User: The target is a DUF3240 domain-containing protein from Gammaproteobacteria.

Target sequence: MPNIWLTLLCPPSLEEKLIDQLLVTTGTQVFTSTPVAAHGLSTSALDPVEQVMGRARAVQIQLVVDQDHVIHLLDTLREQFPRTGLRFWTSQINLLGELA

Starting minibinder sequence: MTREEFLREMKEEIYRGMQGLLKAETLEEARALEREAMALMDRYAEAGEGYPEAQAFIRIQREQARRIVERVRREEEERDAAARR

Structure prediction before any mutation:
């Protein structure tokens, strides 16, 4: 039973490859992606317009993963997407389900 | 071999093939790796005929393999179009 809420923040150019990796790695897990404006990012990661405005476009991906598998998933992402600036954070969740 | 051992081995081998496919940069490379992954999936589908979990996993991975090849095709076309400008 999944019990860790994982959030990933990635550049838009990485979105499709990251989604493909997640789908292959997690199988049938349902997750969402949301375009967001990201703040506080390194200026070296910004194009000229973003550097002037001081913000970047990003994609936030959220999924729930089994506590026993989250470290392996993160290790896989680290291995497959090195030095991409991919960020993540996790939270525990108390209740997960699907209303049929 | 137990059901659990079979499923673990199958998932490990298919994931390894899919990891190669995920890294493909050209359509030619992606199609070659897709054929290899599909052949592996075919062998495990036959060996795992009595395991519904194996059939479900393989069905999903086949779908993901096709999806990856289509992504690579689009990216290659985009690069080729950009190079002509």
């Amino acid at each position: 039973m999944p019990n860790i809420w994982l959030t990933l923040l990635c550049p838009p150019s990485l979105e499709e490859k990251l989604i493909d990796q997640l789908l292959v790695t997690t199988g049938t897990q349902v997750f969402t992606s949301t375009p967001v404006a990201a703040h506080g990012l390194s200026t070296s990661a910004l194009d000229p317009v973003e550097q002037v405005m001081g913000r970047a476009r990003a994609v936030q991906i959220q999924l729930v993963v089994d506590q026993d598998h989250v470290i392996h998933l993160l290790d896989t992402l680290r291995e497959q997407f090195p030095r991409t600036g991919l960020r993540f954070w996790t939270s525990q969740i108390n209740l997960l389900g699907e209303l049929a | 071999m137990t059901r659990e051992e079979f499923l673990r081995e199958m998932k490990e081998e298919i994931y390894r093939g899919m990891q190669g496919l995920l890294k493909a940069e050209t359509l030619e490379e992606a199609r070659a790796l897709e054929r290899e992954a599909m052949a592996l999936m075919d062998r495990y589908a036959e060996a795992g005929e009595g395991y519904p979990e194996a059939q479900a996993f393989i069905r999903i991975q086949r779908e993901q393999a096709r999806r990856i090849v289509e992504r690579v095709r689009r990216e290659e076309e985009e690069r080729d179009a950009a190079a002509r400008r």

Advisor: All structures and binding outcomes discussed here are computed predictions, not measurements.

User: What happens when the first step mutates the binder with Leu22→Met and Ile68→Leu?

Advisor: By the model, this variant is far less likely to bind than the starting design. Leu22, on the binder's first helix, rests against the target's Asp20, Gln21 and Val24, while Ile68, on the third helix, meets that same Asp20. After the mutations, no reliable bound arrangement emerges. Both replacements are hydrophobic, so shape may matter here, but their effects cannot be separated.

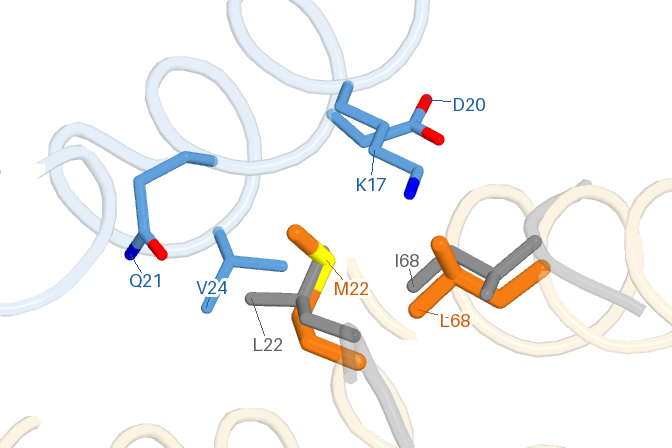
Binder mutations Leu22→Met and Ile68→Leu near the target's Lys17, Asp20, Gln21 and Val24, with old side chains gray, new ones orange and target residues blue. Only one of the repeated predictions is pictured each time, with dashes for its possible hydrogen bonds; a bond that most other predictions lack is treated as absent in the text.

User: What about Gln19→Phe with Arg67→Lys?

Advisor: The predicted chance of binding falls far below that of the start. The binder's Gln19 hydrogen-bonds to the target's Gln21, and its Arg67 forms a salt bridge with the target's Asp20. Phenylalanine's ring cannot make that hydrogen bond, and lysine keeps the charge but lacks arginine's broad guanidinium group. Either could explain why the model cannot place this variant with confidence.

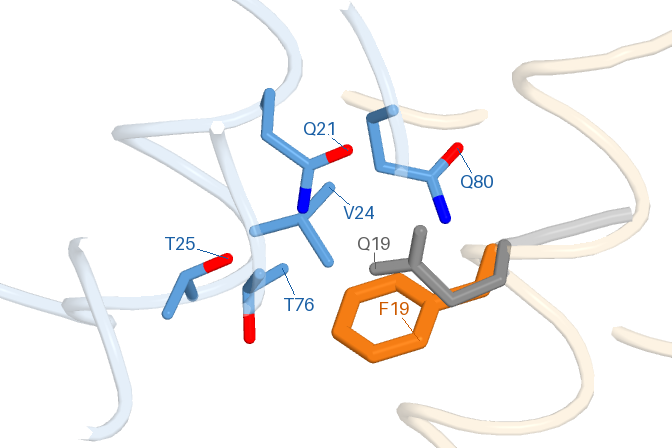
Binder mutation Gln19→Phe near the target's Gln21, Val24, Thr25 and Gln80.

User: And Lys23→Ala with Gln61→Met?

Advisor: Binding is about as likely as before, by the model, and the starting design stays. The binder's Lys23 only grazes the target's Gln80, and alanine has no lasting contact. Gln61, on the third helix, brushes the target's Leu23 and Val24; methionine does likewise and also skims Gly27. These light contacts seem to contribute little in this design.

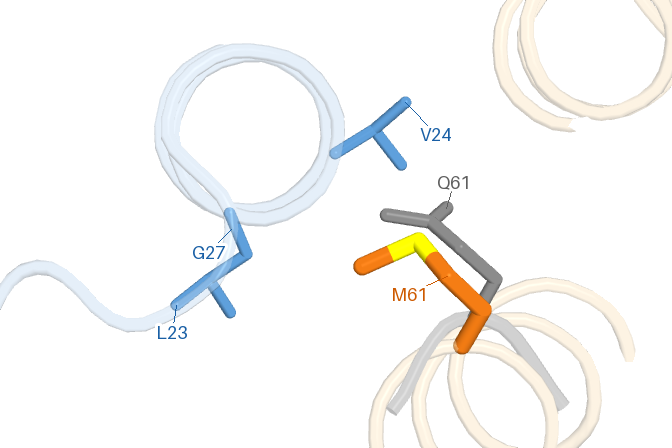
Binder mutation Gln61→Met near the target's Leu23, Val24 and Gly27.

User: How does Arg67→Lys fare alongside Glu75→Arg?

Advisor: The model rates the pair less likely to bind than the start. The binder's Glu75 lies near the target's Glu16, so reversing its charge could in principle relieve repulsion. Yet the variant has no dependable placement. Both steps containing Lys67 fare poorly, which suggests arginine suits the target's Asp20 better, though neither isolates that mutation.

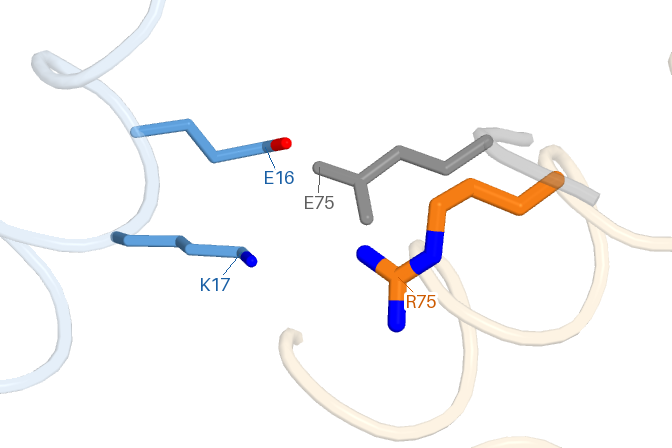
Binder mutation Glu75→Arg near the target's Glu16 and Lys17.

User: What do Leu22→Val and Glu49→Arg do?

Advisor: They make binding less likely by the model, which leaves the position of the binder uncertain. Glu49 sits in a binder loop without any persistent target contact, whereas Leu22 lies against the target's Asp20, Gln21 and Val24. That makes the shorter valine the more obvious suspect.

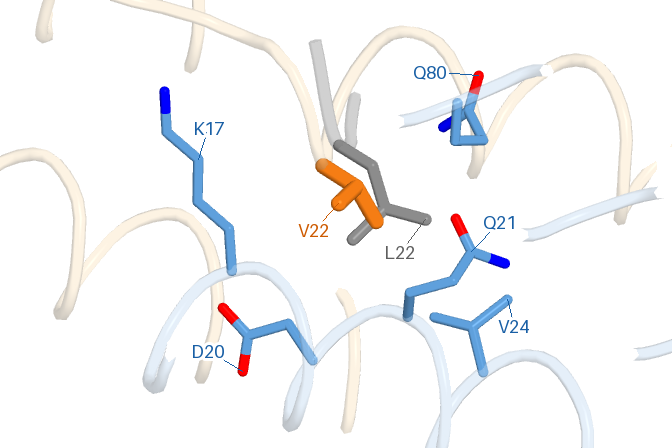
Binder mutation Leu22→Val near the target's Lys17, Asp20, Gln21 and Val24.

User: And Leu22→Val alone?

Advisor: It is far less likely to bind, by the model, so the start is still the best design so far. Again there is no trustworthy complex, and here valine alone is responsible. With the rest of the interface as it stands, leucine's extra reach toward the target's Asp20, Gln21 and Val24 appears to be needed.

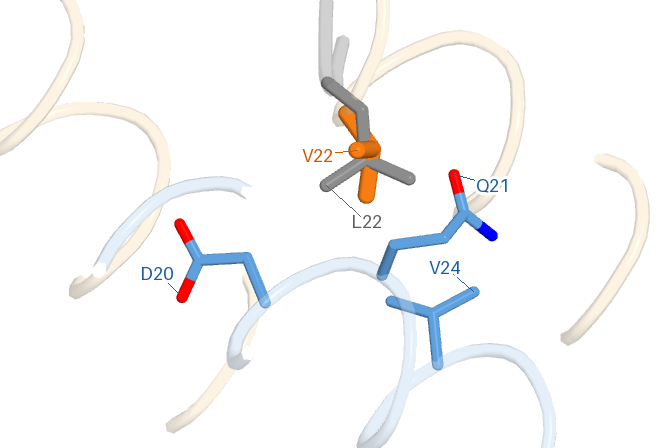
Binder mutation Leu22→Val near the target's Asp20, Gln21 and Val24.

User: What comes of Arg67→Glu with Arg71→Trp?

Advisor: Predicted binding becomes far less likely. Both binder arginines form salt bridges with the target's Asp20, and Arg71 also lies along its Glu16 and Lys17, despite sharing the lysine's charge. The variant finds no convincing fit. Glutamate brings negative charge toward an acidic patch and tryptophan adds uncharged bulk, so lost charge pairing is a plausible cause.

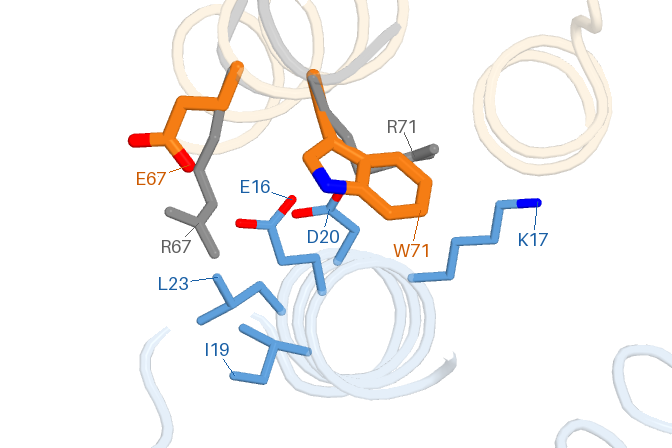
Binder mutations Arg67→Glu and Arg71→Trp, overlaid on the earlier design's pose, near the target's Glu16, Lys17, Asp20 and Leu23.

User: What about Gln64→Ile?

Advisor: This variant is more likely to bind, by the model, and becomes the best design so far. Position 64, on the binder's third helix, sits against the target's Leu23 both before and after. The partner is unchanged, so the gain probably comes from chemistry: a hydrocarbon side chain suits a leucine surface better than a polar amide does.

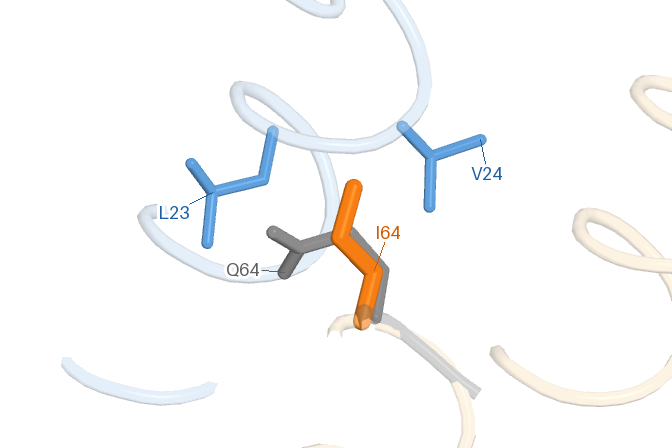
Binder mutation Gln64→Ile near the target's Leu23 and Val24.

User: What does Met38→Phe do on top of that?

Advisor: The modelled likelihood of binding is about the same, and the mutation is not kept. Position 38 is on the binder's second helix, where neither side chain stays in touch with the target.

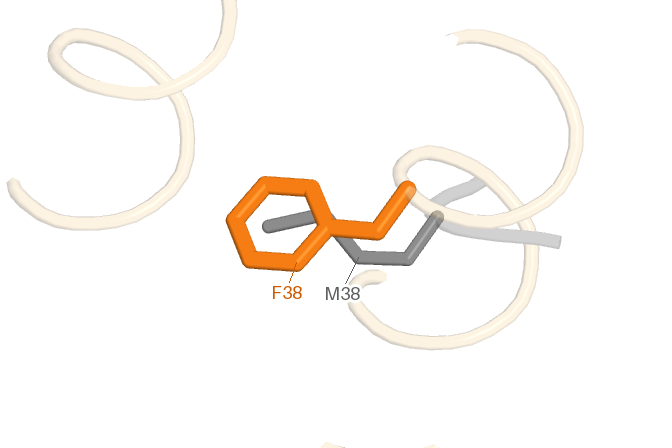
Binder mutation Met38→Phe, with no target residue close enough to be drawn.

User: And Tyr15→Glu with Ile60→Asn?

Advisor: Together they make binding more likely by the model, and both join Ile64 in the best design so far. On the binder's first helix, Tyr15 leans on the target's Val24; glutamate instead nestles against Thr25 and His72 and hydrogen-bonds to both. On the third helix, Ile60 just brushes the target's Gly27, while asparagine settles against Thr28 in the same loop. Polar side chains seem to suit these polar partners, though the credit cannot be divided.

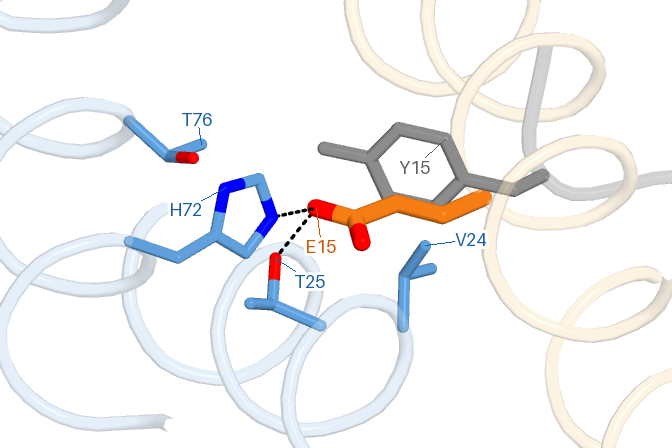
Binder mutation Tyr15→Glu near the target's Val24, Thr25, His72 and Thr76.

User: What if that glutamate is shortened, with Glu15→Asp?

Advisor: The model finds it less likely to bind, so Glu15 stays. Aspartate loses the hydrogen bonds to the target's Thr25 and His72 and keeps only a glancing contact with Val24. It has the same charge but is one methylene shorter, which suggests that the carboxylate must reach far enough to be useful.

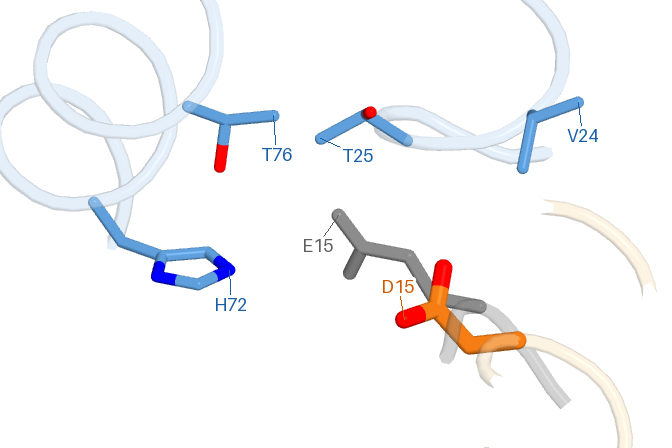
Binder mutation Glu15→Asp near the target's Val24, Thr25 and His72.

User: How about Leu22→Thr with Glu75→Lys?

Advisor: This pair is less likely to bind than the best design so far, by the model. Where the binder's Leu22 fits against the target's Asp20, Gln21 and Val24, the smaller, more polar threonine only skims them and Lys17. The binder's Lys75 removes the like-charge pairing with the target's Glu16 but hardly reaches it. Looser packing may outweigh any electrostatic relief, although neither mutation is tested alone.

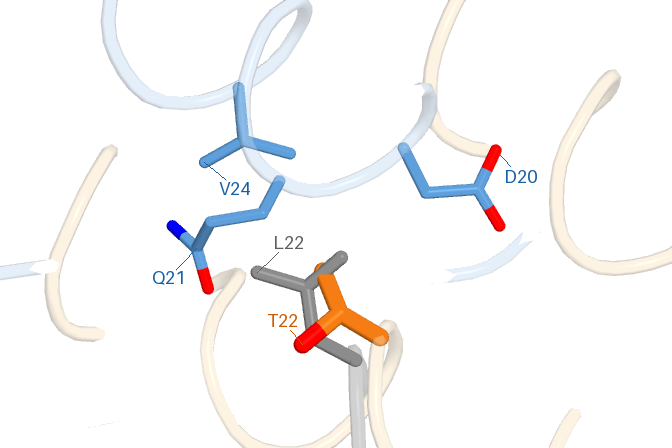
Binder mutation Leu22→Thr near the target's Asp20, Gln21 and Val24.

User: What happens with Gln19→Asn and Leu22→Val?

Advisor: Binding becomes more likely, by the model, and both mutations enter the best design so far. By this stage the binder's Gln19 only brushes the target's Gln21, Val24 and Gln80. Asparagine hydrogen-bonds to Gln21 and sits against Gln80, with a hydrogen bond there involving backbone. The binder's Lys23 now rests on Gln80 too. Val22 keeps leucine's contacts with the target's Asp20 and Gln21 but gives up Val24.

Valine alone is very unfavorable in the starting design, so its effect evidently depends on context. Shortening both neighbors may let the first helix seat differently, but the mutations already carried at binder positions 15, 60 and 64 could also matter.

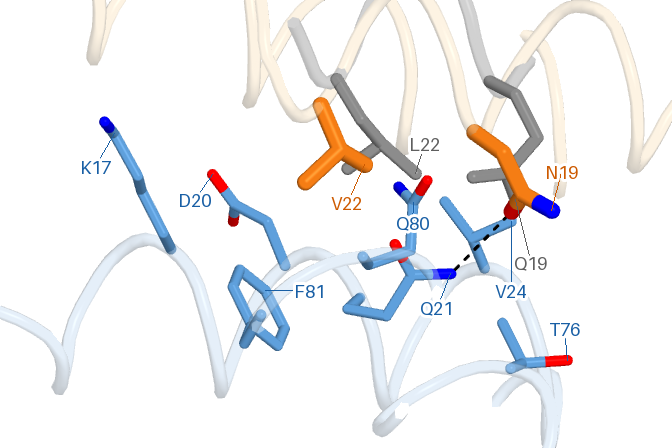
Binder mutations Gln19→Asn and Leu22→Val near the target's Asp20, Gln21, Val24 and Gln80.

User: And Lys23→Arg with Ile64→Val?

Advisor: The predicted chance of binding hardly moves, so neither is adopted. The binder's Arg23 lies against the target's Gln80, as lysine does. Val64 keeps contact with the target's Leu23 but loses isoleucine's contact with Val24. Meanwhile, the hydrogen bond from the binder's Gln61 shifts from the target's Val24 backbone to that of Leu23, and the binder's Arg71 comes near the like charge of the target's Lys17. Both mutations preserve the side chain's character, which may be why they are tolerated.

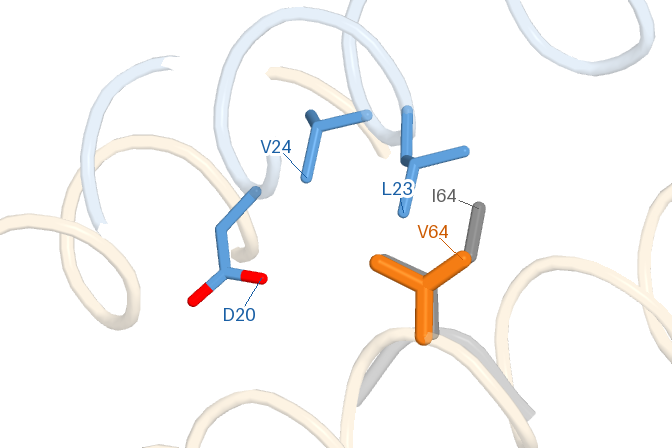
Binder mutation Ile64→Val near the target's Asp20, Leu23 and Val24.

User: What about Glu75→Asp?

Advisor: It is about equally likely to bind, by the model, and Glu75 stays. Either binder side chain puts a negative charge near the target's Glu16, so shortening it presumably leaves any repulsion much the same.

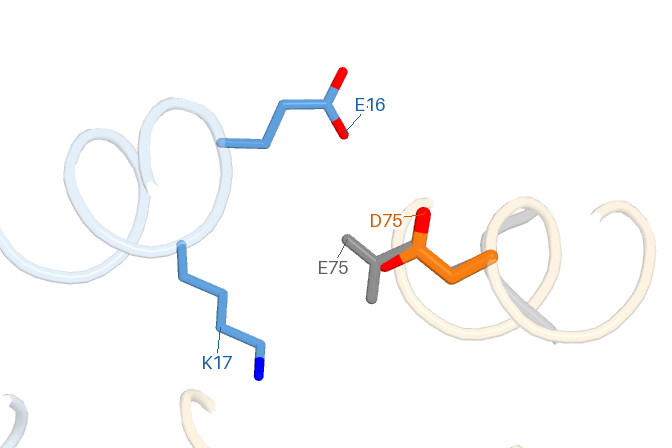
Binder mutation Glu75→Asp near the target's Glu16 and Lys17.

User: And Arg67→Tyr?

Advisor: By the model, tyrosine makes binding less likely, so arginine is retained. The binder's Arg67 pairs with the target's Asp20 and lies against Leu23. Tyrosine still touches Asp20 but has no charge for a salt bridge. Farther along the binder's helix, Arg71 loses contact with the target's Lys17, Arg74 loses its salt bridge with Glu16, and Glu75 is no longer near Glu16. Arg67 thus seems to help hold this whole stretch in place.

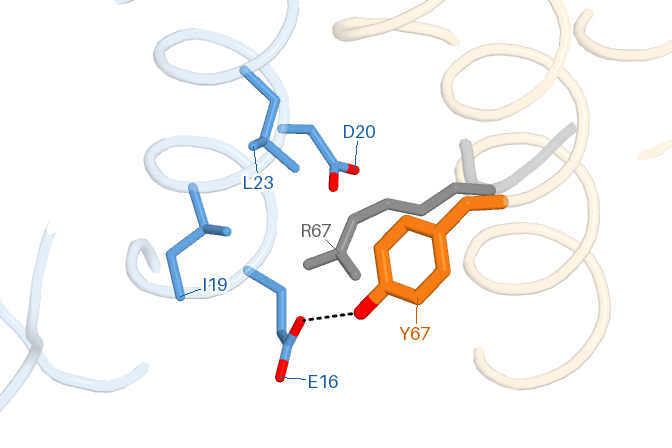
Binder mutation Arg67→Tyr near the target's Glu16, Ile19, Asp20 and Leu23.

User: Which design is best overall?

Advisor: It is the one carrying Tyr15→Glu, Gln19→Asn, Leu22→Val, Ile60→Asn and Gln64→Ile. By the model, it is far more likely to bind than the start, and its interface is predicted with confidence.

Final sequence: MTREEFLREMKEEIERGMNGLVKAETLEEARALEREAMALMDRYAEAGEGYPEAQAFIRNQREIARRIVERVRREEEERDAAARR

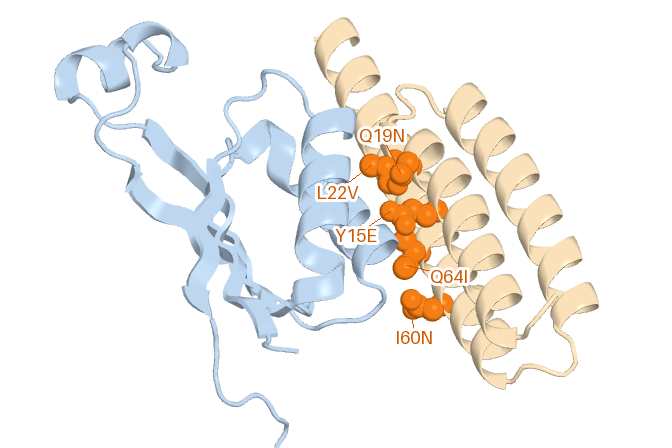
The final complex, with the target pale blue, the binder pale orange and side chains that differ from the start as orange spheres.

User: What does this target want from a binder?

Advisor: The predictions favor arginines on the binder's third helix facing the target's acidic residues: Arg67 and Arg71 for Asp20, and Arg74 for Glu16. They also favor hydrophobic cover for the target's Leu23 and Val24, supplied by the binder's Ile64 and Met18, while its Ile68 rests against the target's Asp20.

Around these, the favored design uses polar side chains of suitable length. The binder's Glu15 reaches the target's Thr25 and His72, Asn19 links Gln21 and Gln80, Asn60 meets Thr28, and Gln61 bonds to the Val24 backbone. Binder position 22 appears to need a hydrophobic side chain matched to its surroundings: leucine at the start, or valine alongside Asn19 in the later design.

The predictions argue against replacing the binder's Arg67, shortening Glu15, or shrinking residue 22 without regard to its neighbors. Remote mutations such as Met38→Phe, and swapping one acid for another at binder position 75, offer no clear predicted gain.